Mutating a minibinder against bacterial arsenate reductase

Target, bacterial arsenate reductase: MSVTIYHNPRCSKSRAALQLLKENGIECEVVEYLKSPPSAERLDAIIRLLGMEPRALMRKNEAPYKTENLADQSLSREQLIAAMIKNPVLIERPIVFTETGATLGRPPENVLQTPGLHD

Starting binder: NEYEEQELTTEQYNAIRARVAELMREMGIFEELAEAEDEDDRLAKIKANLEPIKERIFEEMGISRATLNSFASELVDDMKDAFEAWEKALNQ

The two are predicted to dock like this:
Amino acid sequence: MSVTIYHNPRCSKSRAALQLLKENGIECEVVEYLKSPPSAERLDAIIRLLGMEPRALMRKNEAPYKTENLADQSLSREQLIAAMIKNPVLIERPIVFTETGATLGRPPENVLQTPGLHD
Amino acid sequence: NEYEEQELTTEQYNAIRARVAELMREMGIFEELAEAEDEDDRLAKIKANLEPIKERIFEEMGISRATLNSFASELVDDMKDAFEAWEKALNQ
Repeated sequence: MSVTIYHNPRCSKSRAALQLLKENGIECEVVEYLKSPPSAERLDAIIRLLGMEPRALMRKNEAPYKTENLADQSLSREQLIAAMIKNPVLIERPIVFTETGATLGRPPENVLQTPGLHD
Repeated sequence: NEYEEQELTTEQYNAIRARVAELMREMGIFEELAEAEDEDDRLAKIKANLEPIKERIFEEMGISRATLNSFASELVDDMKDAFEAWEKALNQ
């Protein structure tokens, strides 16, 4: 089962999560989502695996959160996901996922609990 | 070259994070942040204090201003993490 990390090398928690995976002998595909953002379909699936609402995945201190009025509760799930694809800086990181599960690496140790990591 | 963006290694990013926390301690920033009225005020104080921190990192480590500016939001996060750790240590 393949393991993917959505990684930002500038983020300390993302660096720690990747190091933890390496130290535990887990090979993973490293995707720098700021350079290669996912499709809306892919992000939607990841958010469902995380068990989160889309807004909960957003970095609310990034400028696009305010300038695109993303606190507006009338915005649909699709609109929130589209905003994250348009502005990938909004996506909280790191995210580690497999076909069967996902975790948000905050704290970084959470990534070791990702379903399907060892299969 | 102070105007040219650099590609940094993981070791360099980690060293910057560590140095940010040390500078916050040296410059009395933790105490200033503790006096903030709310989270918006604390964030504003963090952003203001980041400027002299960036100057010190440029001077000490040779990491260009353009590079430091390119990931300023991550530096803000590093400062938040350091303050939270300092605050926890006070409550021990």

All structures and outcomes described here are predictions from a model, and none has been checked by experiment.

What does the mutation Y13E, in the binder's first helix, do to the starting design?

Result: Predicted binding is weaker. Y13 rests against target P9, R10 and R15 and hydrogen-bonds to R10, whereas the glutamate variant cannot be placed reliably. An acid might seem suited to these arginines, but it probably cannot replace the ring's broad surface.

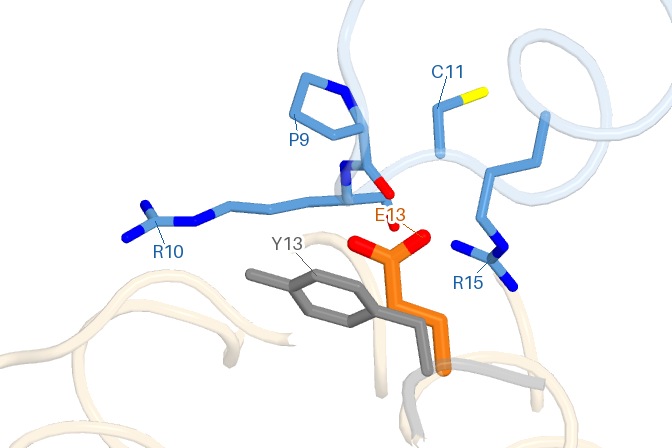
Y13E laid onto the earlier pose near target P9, R10, C11 and R15, with the old side chain gray, the new one orange and target residues blue. Throughout, dashed lines are the polar contacts of just the one model drawn; the text follows the consensus of the predictions, so the two can differ.

How does Y13F fare at the same position?

Result: Predicted binding is about the same, and Y13 stays. Phenylalanine keeps the packing against target P9, R10 and R15 but loses the hydrogen bond to R10, which suggests that the ring matters more than its hydroxyl.

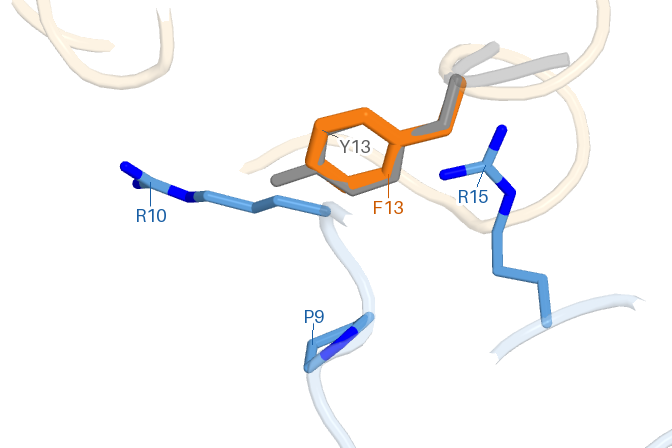
Y13F with target P9, R10 and R15.

What happens with N14I, one residue along the binder?

Result: The modelled interaction gets weaker. N14 hydrogen-bonds to target R15, which an isoleucine side chain cannot do. The variant has no dependable bound arrangement, possibly because that polar link is missing.

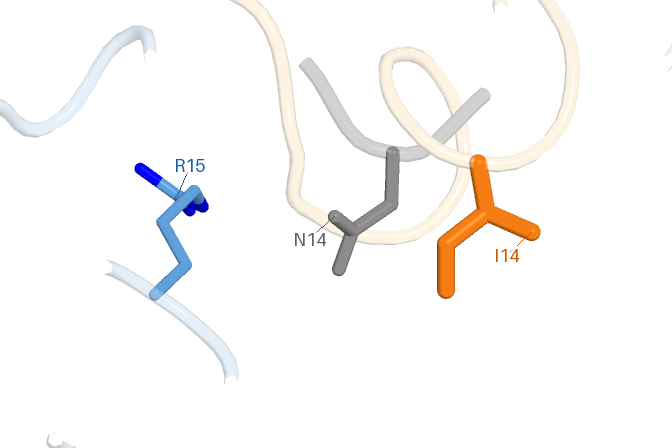
N14I beside target R15.

In the binder's fourth helix, what is the effect of D77G?

Result: The variant is predicted to bind worse. D77 forms salt bridges with target R59 and R93, and with glycine the binder's placement becomes uncertain. Glycine removes the negative charge and may also loosen the helix.

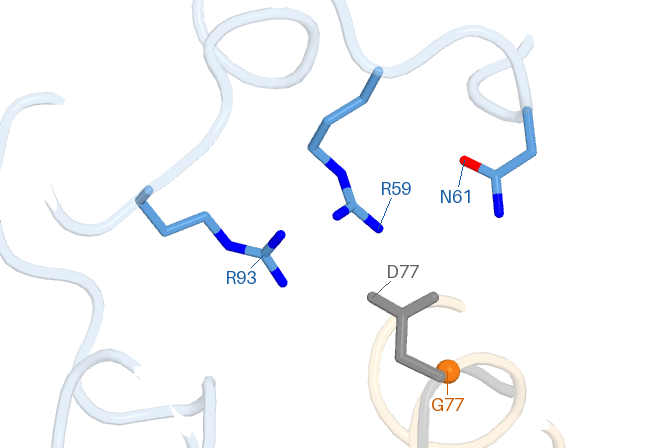
D77G overlaid on the earlier pose, with target R59, N61 and R93.

What if the mutation is D77T instead?

Result: Predicted binding is again weaker, with no trustworthy pose. Threonine can hydrogen-bond but cannot form salt bridges with target R59 and R93, so the lost charge is the simplest explanation for both steps.

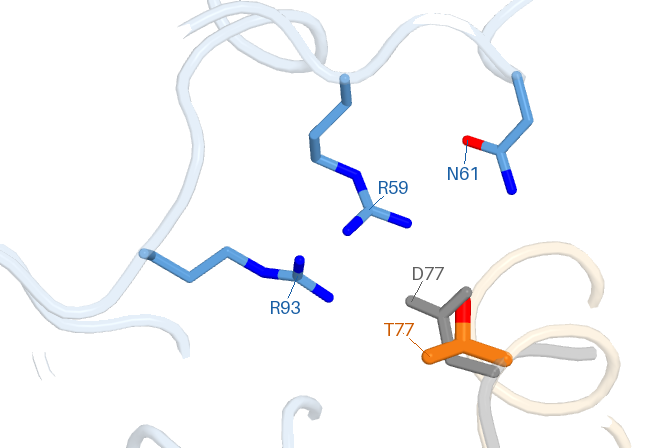
D77T overlaid on the earlier pose, with target R59, N61 and R93.

How does the binder respond to E74A, a turn earlier in that helix?

Result: It is predicted to bind worse. E74 hydrogen-bonds to target N8, lies against R10 and C11, and forms a salt bridge with R93. Alanine has neither the reach nor the charge for this, which may be why the model finds no convincing placement.

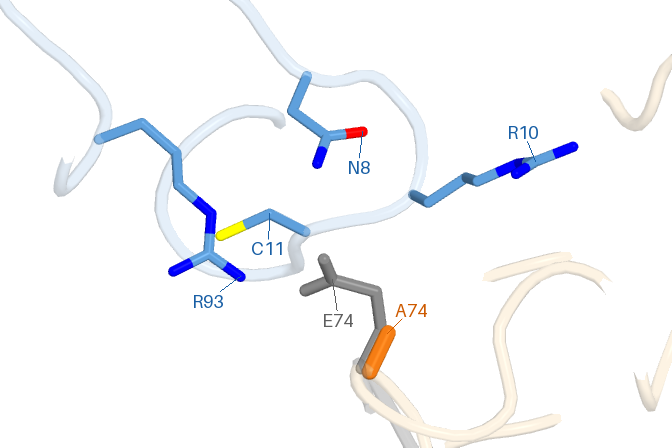
E74A set on the earlier pose, among target N8, R10, C11 and R93.

What does D78H, also in the fourth helix, change?

Result: The modelled interaction weakens, so the starting sequence remains the working design. D78 only grazes target S12, yet the histidine variant cannot be positioned with confidence. That faint contact does not explain the loss, though added bulk or lost charge could.

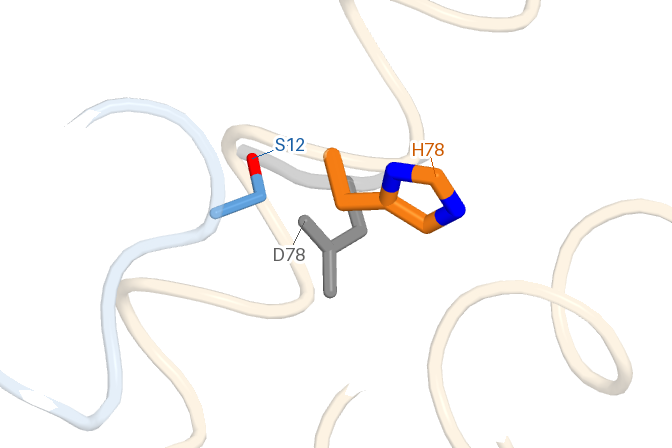
D78H set on the earlier pose, next to target S12.

Back in the binder's first helix, what comes of R17A?

Result: Predicted binding is much stronger, and R17A enters the working design. R17 presses against target S12 and hydrogen-bonds to it, while alanine only brushes S12 and R15. Lost contacts do not account for a gain. Plausibly, a long, positive side chain is costly so near target K13 and R15, and a small, helix-friendly residue relieves the repulsion or crowding.

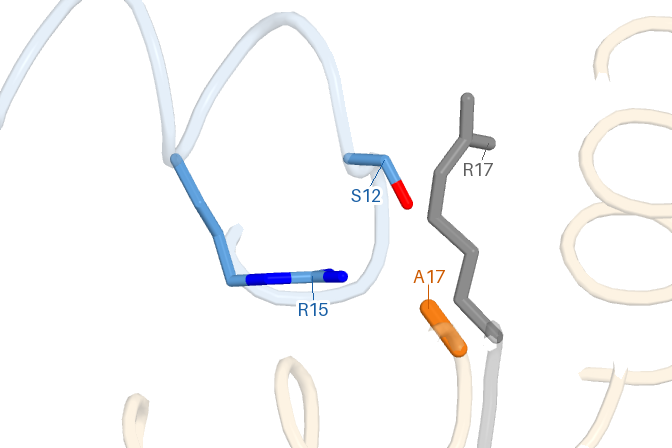
R17A with target S12 and R15.

With A17 in place, what does K80Q in the fourth helix do?

Result: The design is predicted to bind better, and K80Q is carried forward. K80 makes marginal contact with target N61, and glutamine has no consistent partner. The contacts offer no explanation, but shedding a positive charge may help against this arginine-rich site.

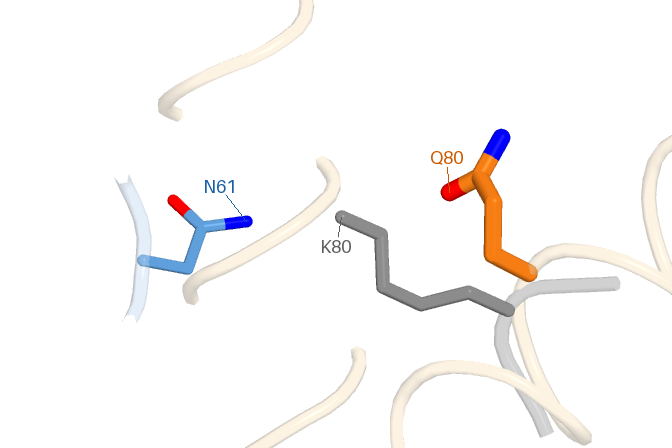
K80Q near target N61.

How does F71E, in the same helix, affect the working design?

Result: The modelled interaction gets much weaker. F71 lies against target R10, and the glutamate variant has no reliable pose. Although glutamate could in principle pair with arginine, this position seems to need a nonpolar surface.

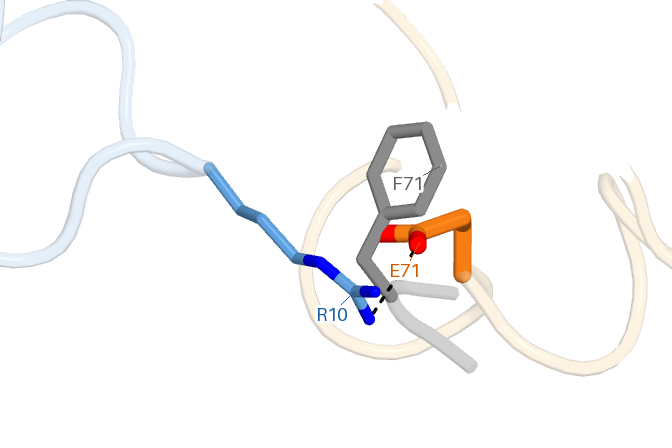
F71E beside target R10.

And what about F71M?

Result: Predicted binding is stronger, so F71M joins R17A and K80Q. Methionine still rests on target R10, and new hydrogen bonds appear from binder S70 to target R10 and from binder S73 to target R59. A flexible nonpolar chain may let the helix settle more favorably than the rigid ring does.

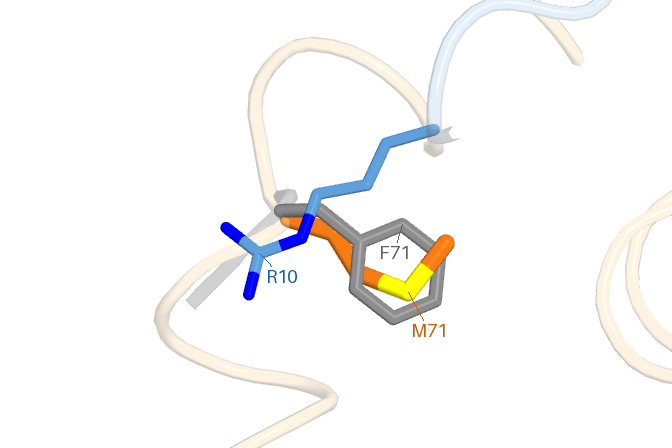
F71M beside target R10.

What follows from S70E, at the adjacent binder position?

Result: The modelled interaction is essentially unchanged, and S70 stays. Serine hydrogen-bonds to target R10 through both backbone and side-chain contacts, and glutamate replaces these with a salt bridge. The exchange appears roughly even.

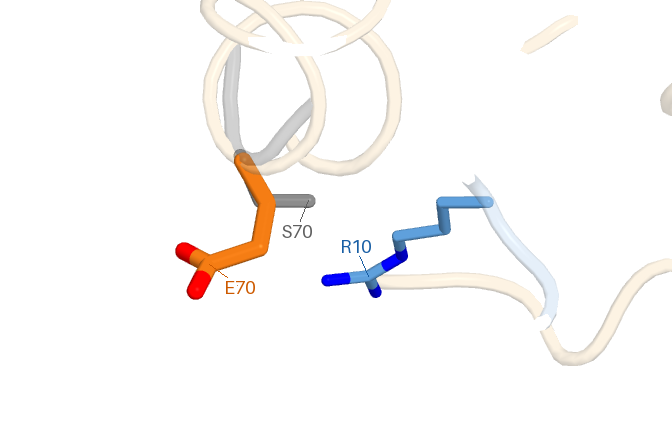
S70E with target R10.

How does S73R, in the fourth helix, compare with the working design?

Result: It is predicted to bind worse. S73 hydrogen-bonds to target R59 and E62. Arginine lies along E62 and forms a salt bridge with it, but loses the link to R59. Bringing a positive charge close to R59 may cost more than the new pairing returns.

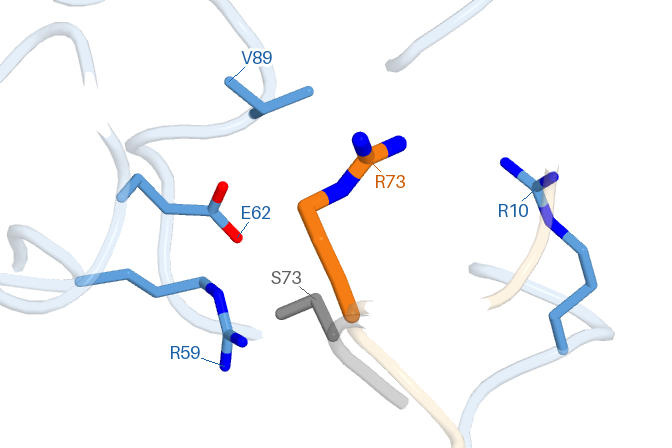
S73R among target R10, R59, E62 and V89.

What happens when the binder carries E74H?

Result: Predicted binding is much weaker. Histidine still touches target R10, but a hydrogen bond replaces the salt bridge to R93, and the contacts with N8 and C11 disappear. Binder S73 also loses its hydrogen bond to target R59. Together with E74A, this step suggests that glutamate's charge and shape organize this part of the interface.

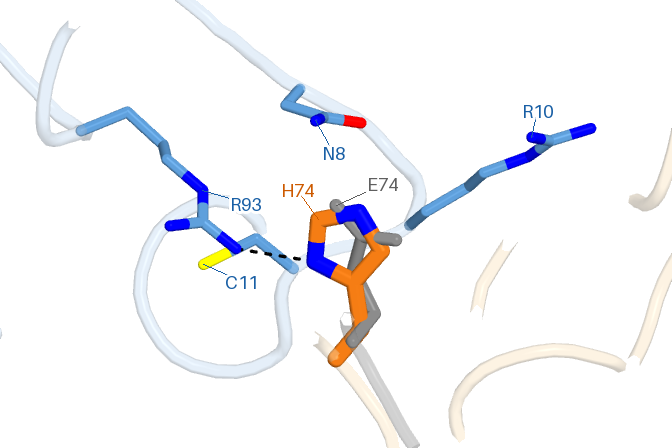
E74H among target N8, R10, C11 and R93.

Returning to binder position 73, what does S73W do?

Result: The modelled interaction gets weaker. Tryptophan leans on target N61 and gives up serine's hydrogen bonds to R59 and E62. Since both large replacements lose ground, a small polar side chain probably fits here best.

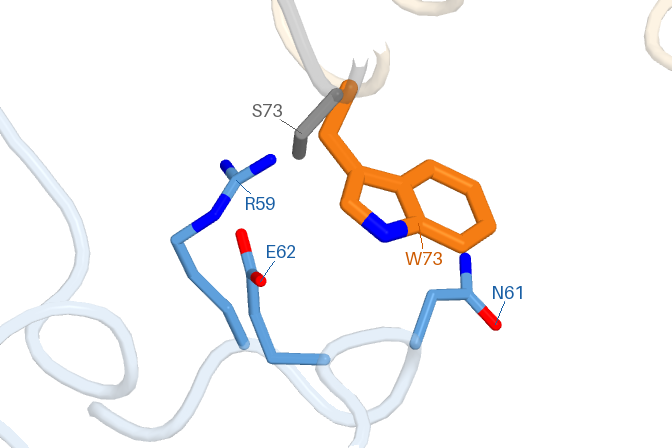
S73W with target R59, N61 and E62.

How does Y13F behave now that the working design has changed?

Result: Once more, predicted binding holds about level, and tyrosine is retained. Both rings sit against target P9, R10 and R15 and keep a backbone hydrogen bond to R15. The hydroxyl again looks dispensable.

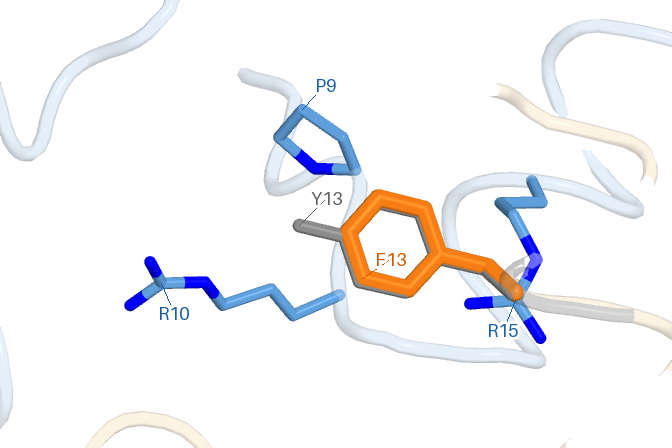
Y13F with target P9, R10 and R15.

What is the effect of M71W in the binder's fourth helix?

Result: The variant is predicted to bind worse. Methionine and tryptophan both lie against target R10, so the contacts do not reveal why. The large, rigid ring may be harder to accommodate.

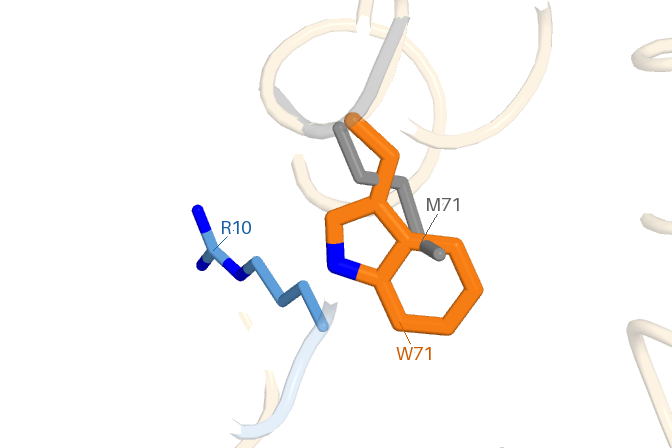
M71W beside target R10.

What does T10V, in the binder's first helix, bring?

Result: There is little change in predicted binding, and the mutation is not kept. Threonine and the similarly shaped valine each only skim target R15, so the threonine hydroxyl seems to contribute little.

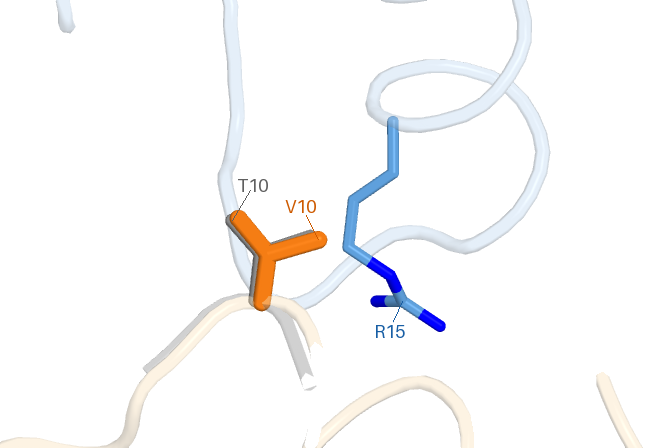
T10V near target R15.

How does Y13E fare in the current working design?

Result: Predicted binding is much weaker. Glutamate keeps contact with target R10 and R15, retains the backbone hydrogen bond to R15 and even adds a salt bridge to R10, but it loses tyrosine's packing against P9. The new charge pair apparently cannot make up for the aromatic surface.

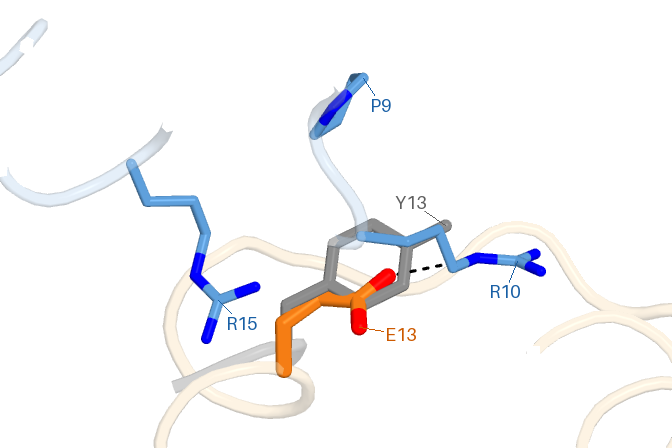
Y13E with target P9, R10 and R15.

The best design overall carries R17A, F71M and K80Q. It is predicted to bind much better than the starting design, and its interface is modelled with confidence.

Final binder: NEYEEQELTTEQYNAIAARVAELMREMGIFEELAEAEDEDDRLAKIKANLEPIKERIFEEMGISRATLNSMASELVDDMQDAFEAWEKALNQ

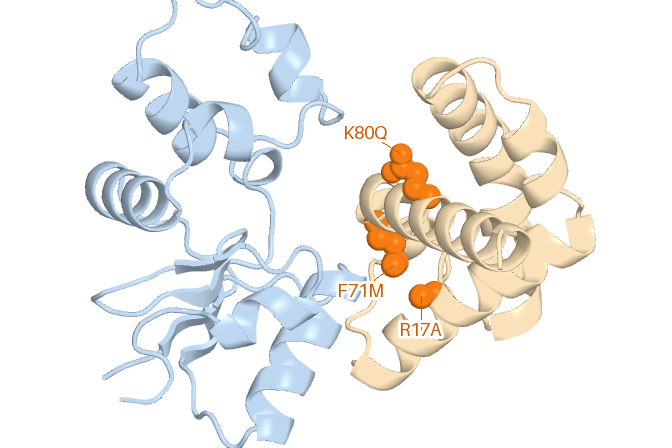
The final complex, with the target pale blue, the binder pale orange and the side chains changed by R17A, F71M and K80Q as orange spheres.

What does this target want from a binder?

The predictions favor well-placed acids on the binder's fourth helix, facing a positively charged site. Binder E74 pairs with target R93, and binder D77 with target R59 and R93, while binder D78 hydrogen-bonds to target S12 in the final model. Every replacement tried at these positions weakens predicted binding. Binder E5, E7 and D81 also form modelled salt bridges with target R10, K35 and K13 respectively, though no step tests them.

Around target R10 and R15, the predictions favor packing and hydrogen bonds. That means an aromatic ring at binder position 13, either tyrosine or phenylalanine, flexible and nonpolar methionine at 71, and polar asparagine at 14. At binder position 73 they favor a small serine that links target R59 and E62. Binder position 70 accepts serine or glutamate, and position 10 threonine or valine.

The predictions argue against positive side chains at binder positions 17, 73 and 80, where alanine, serine and glutamine do better, and against tryptophan at 71 or 73. They also disfavor glutamate at 13 or 71, where the target's arginines appear to need a surface to pack against more than an opposite charge.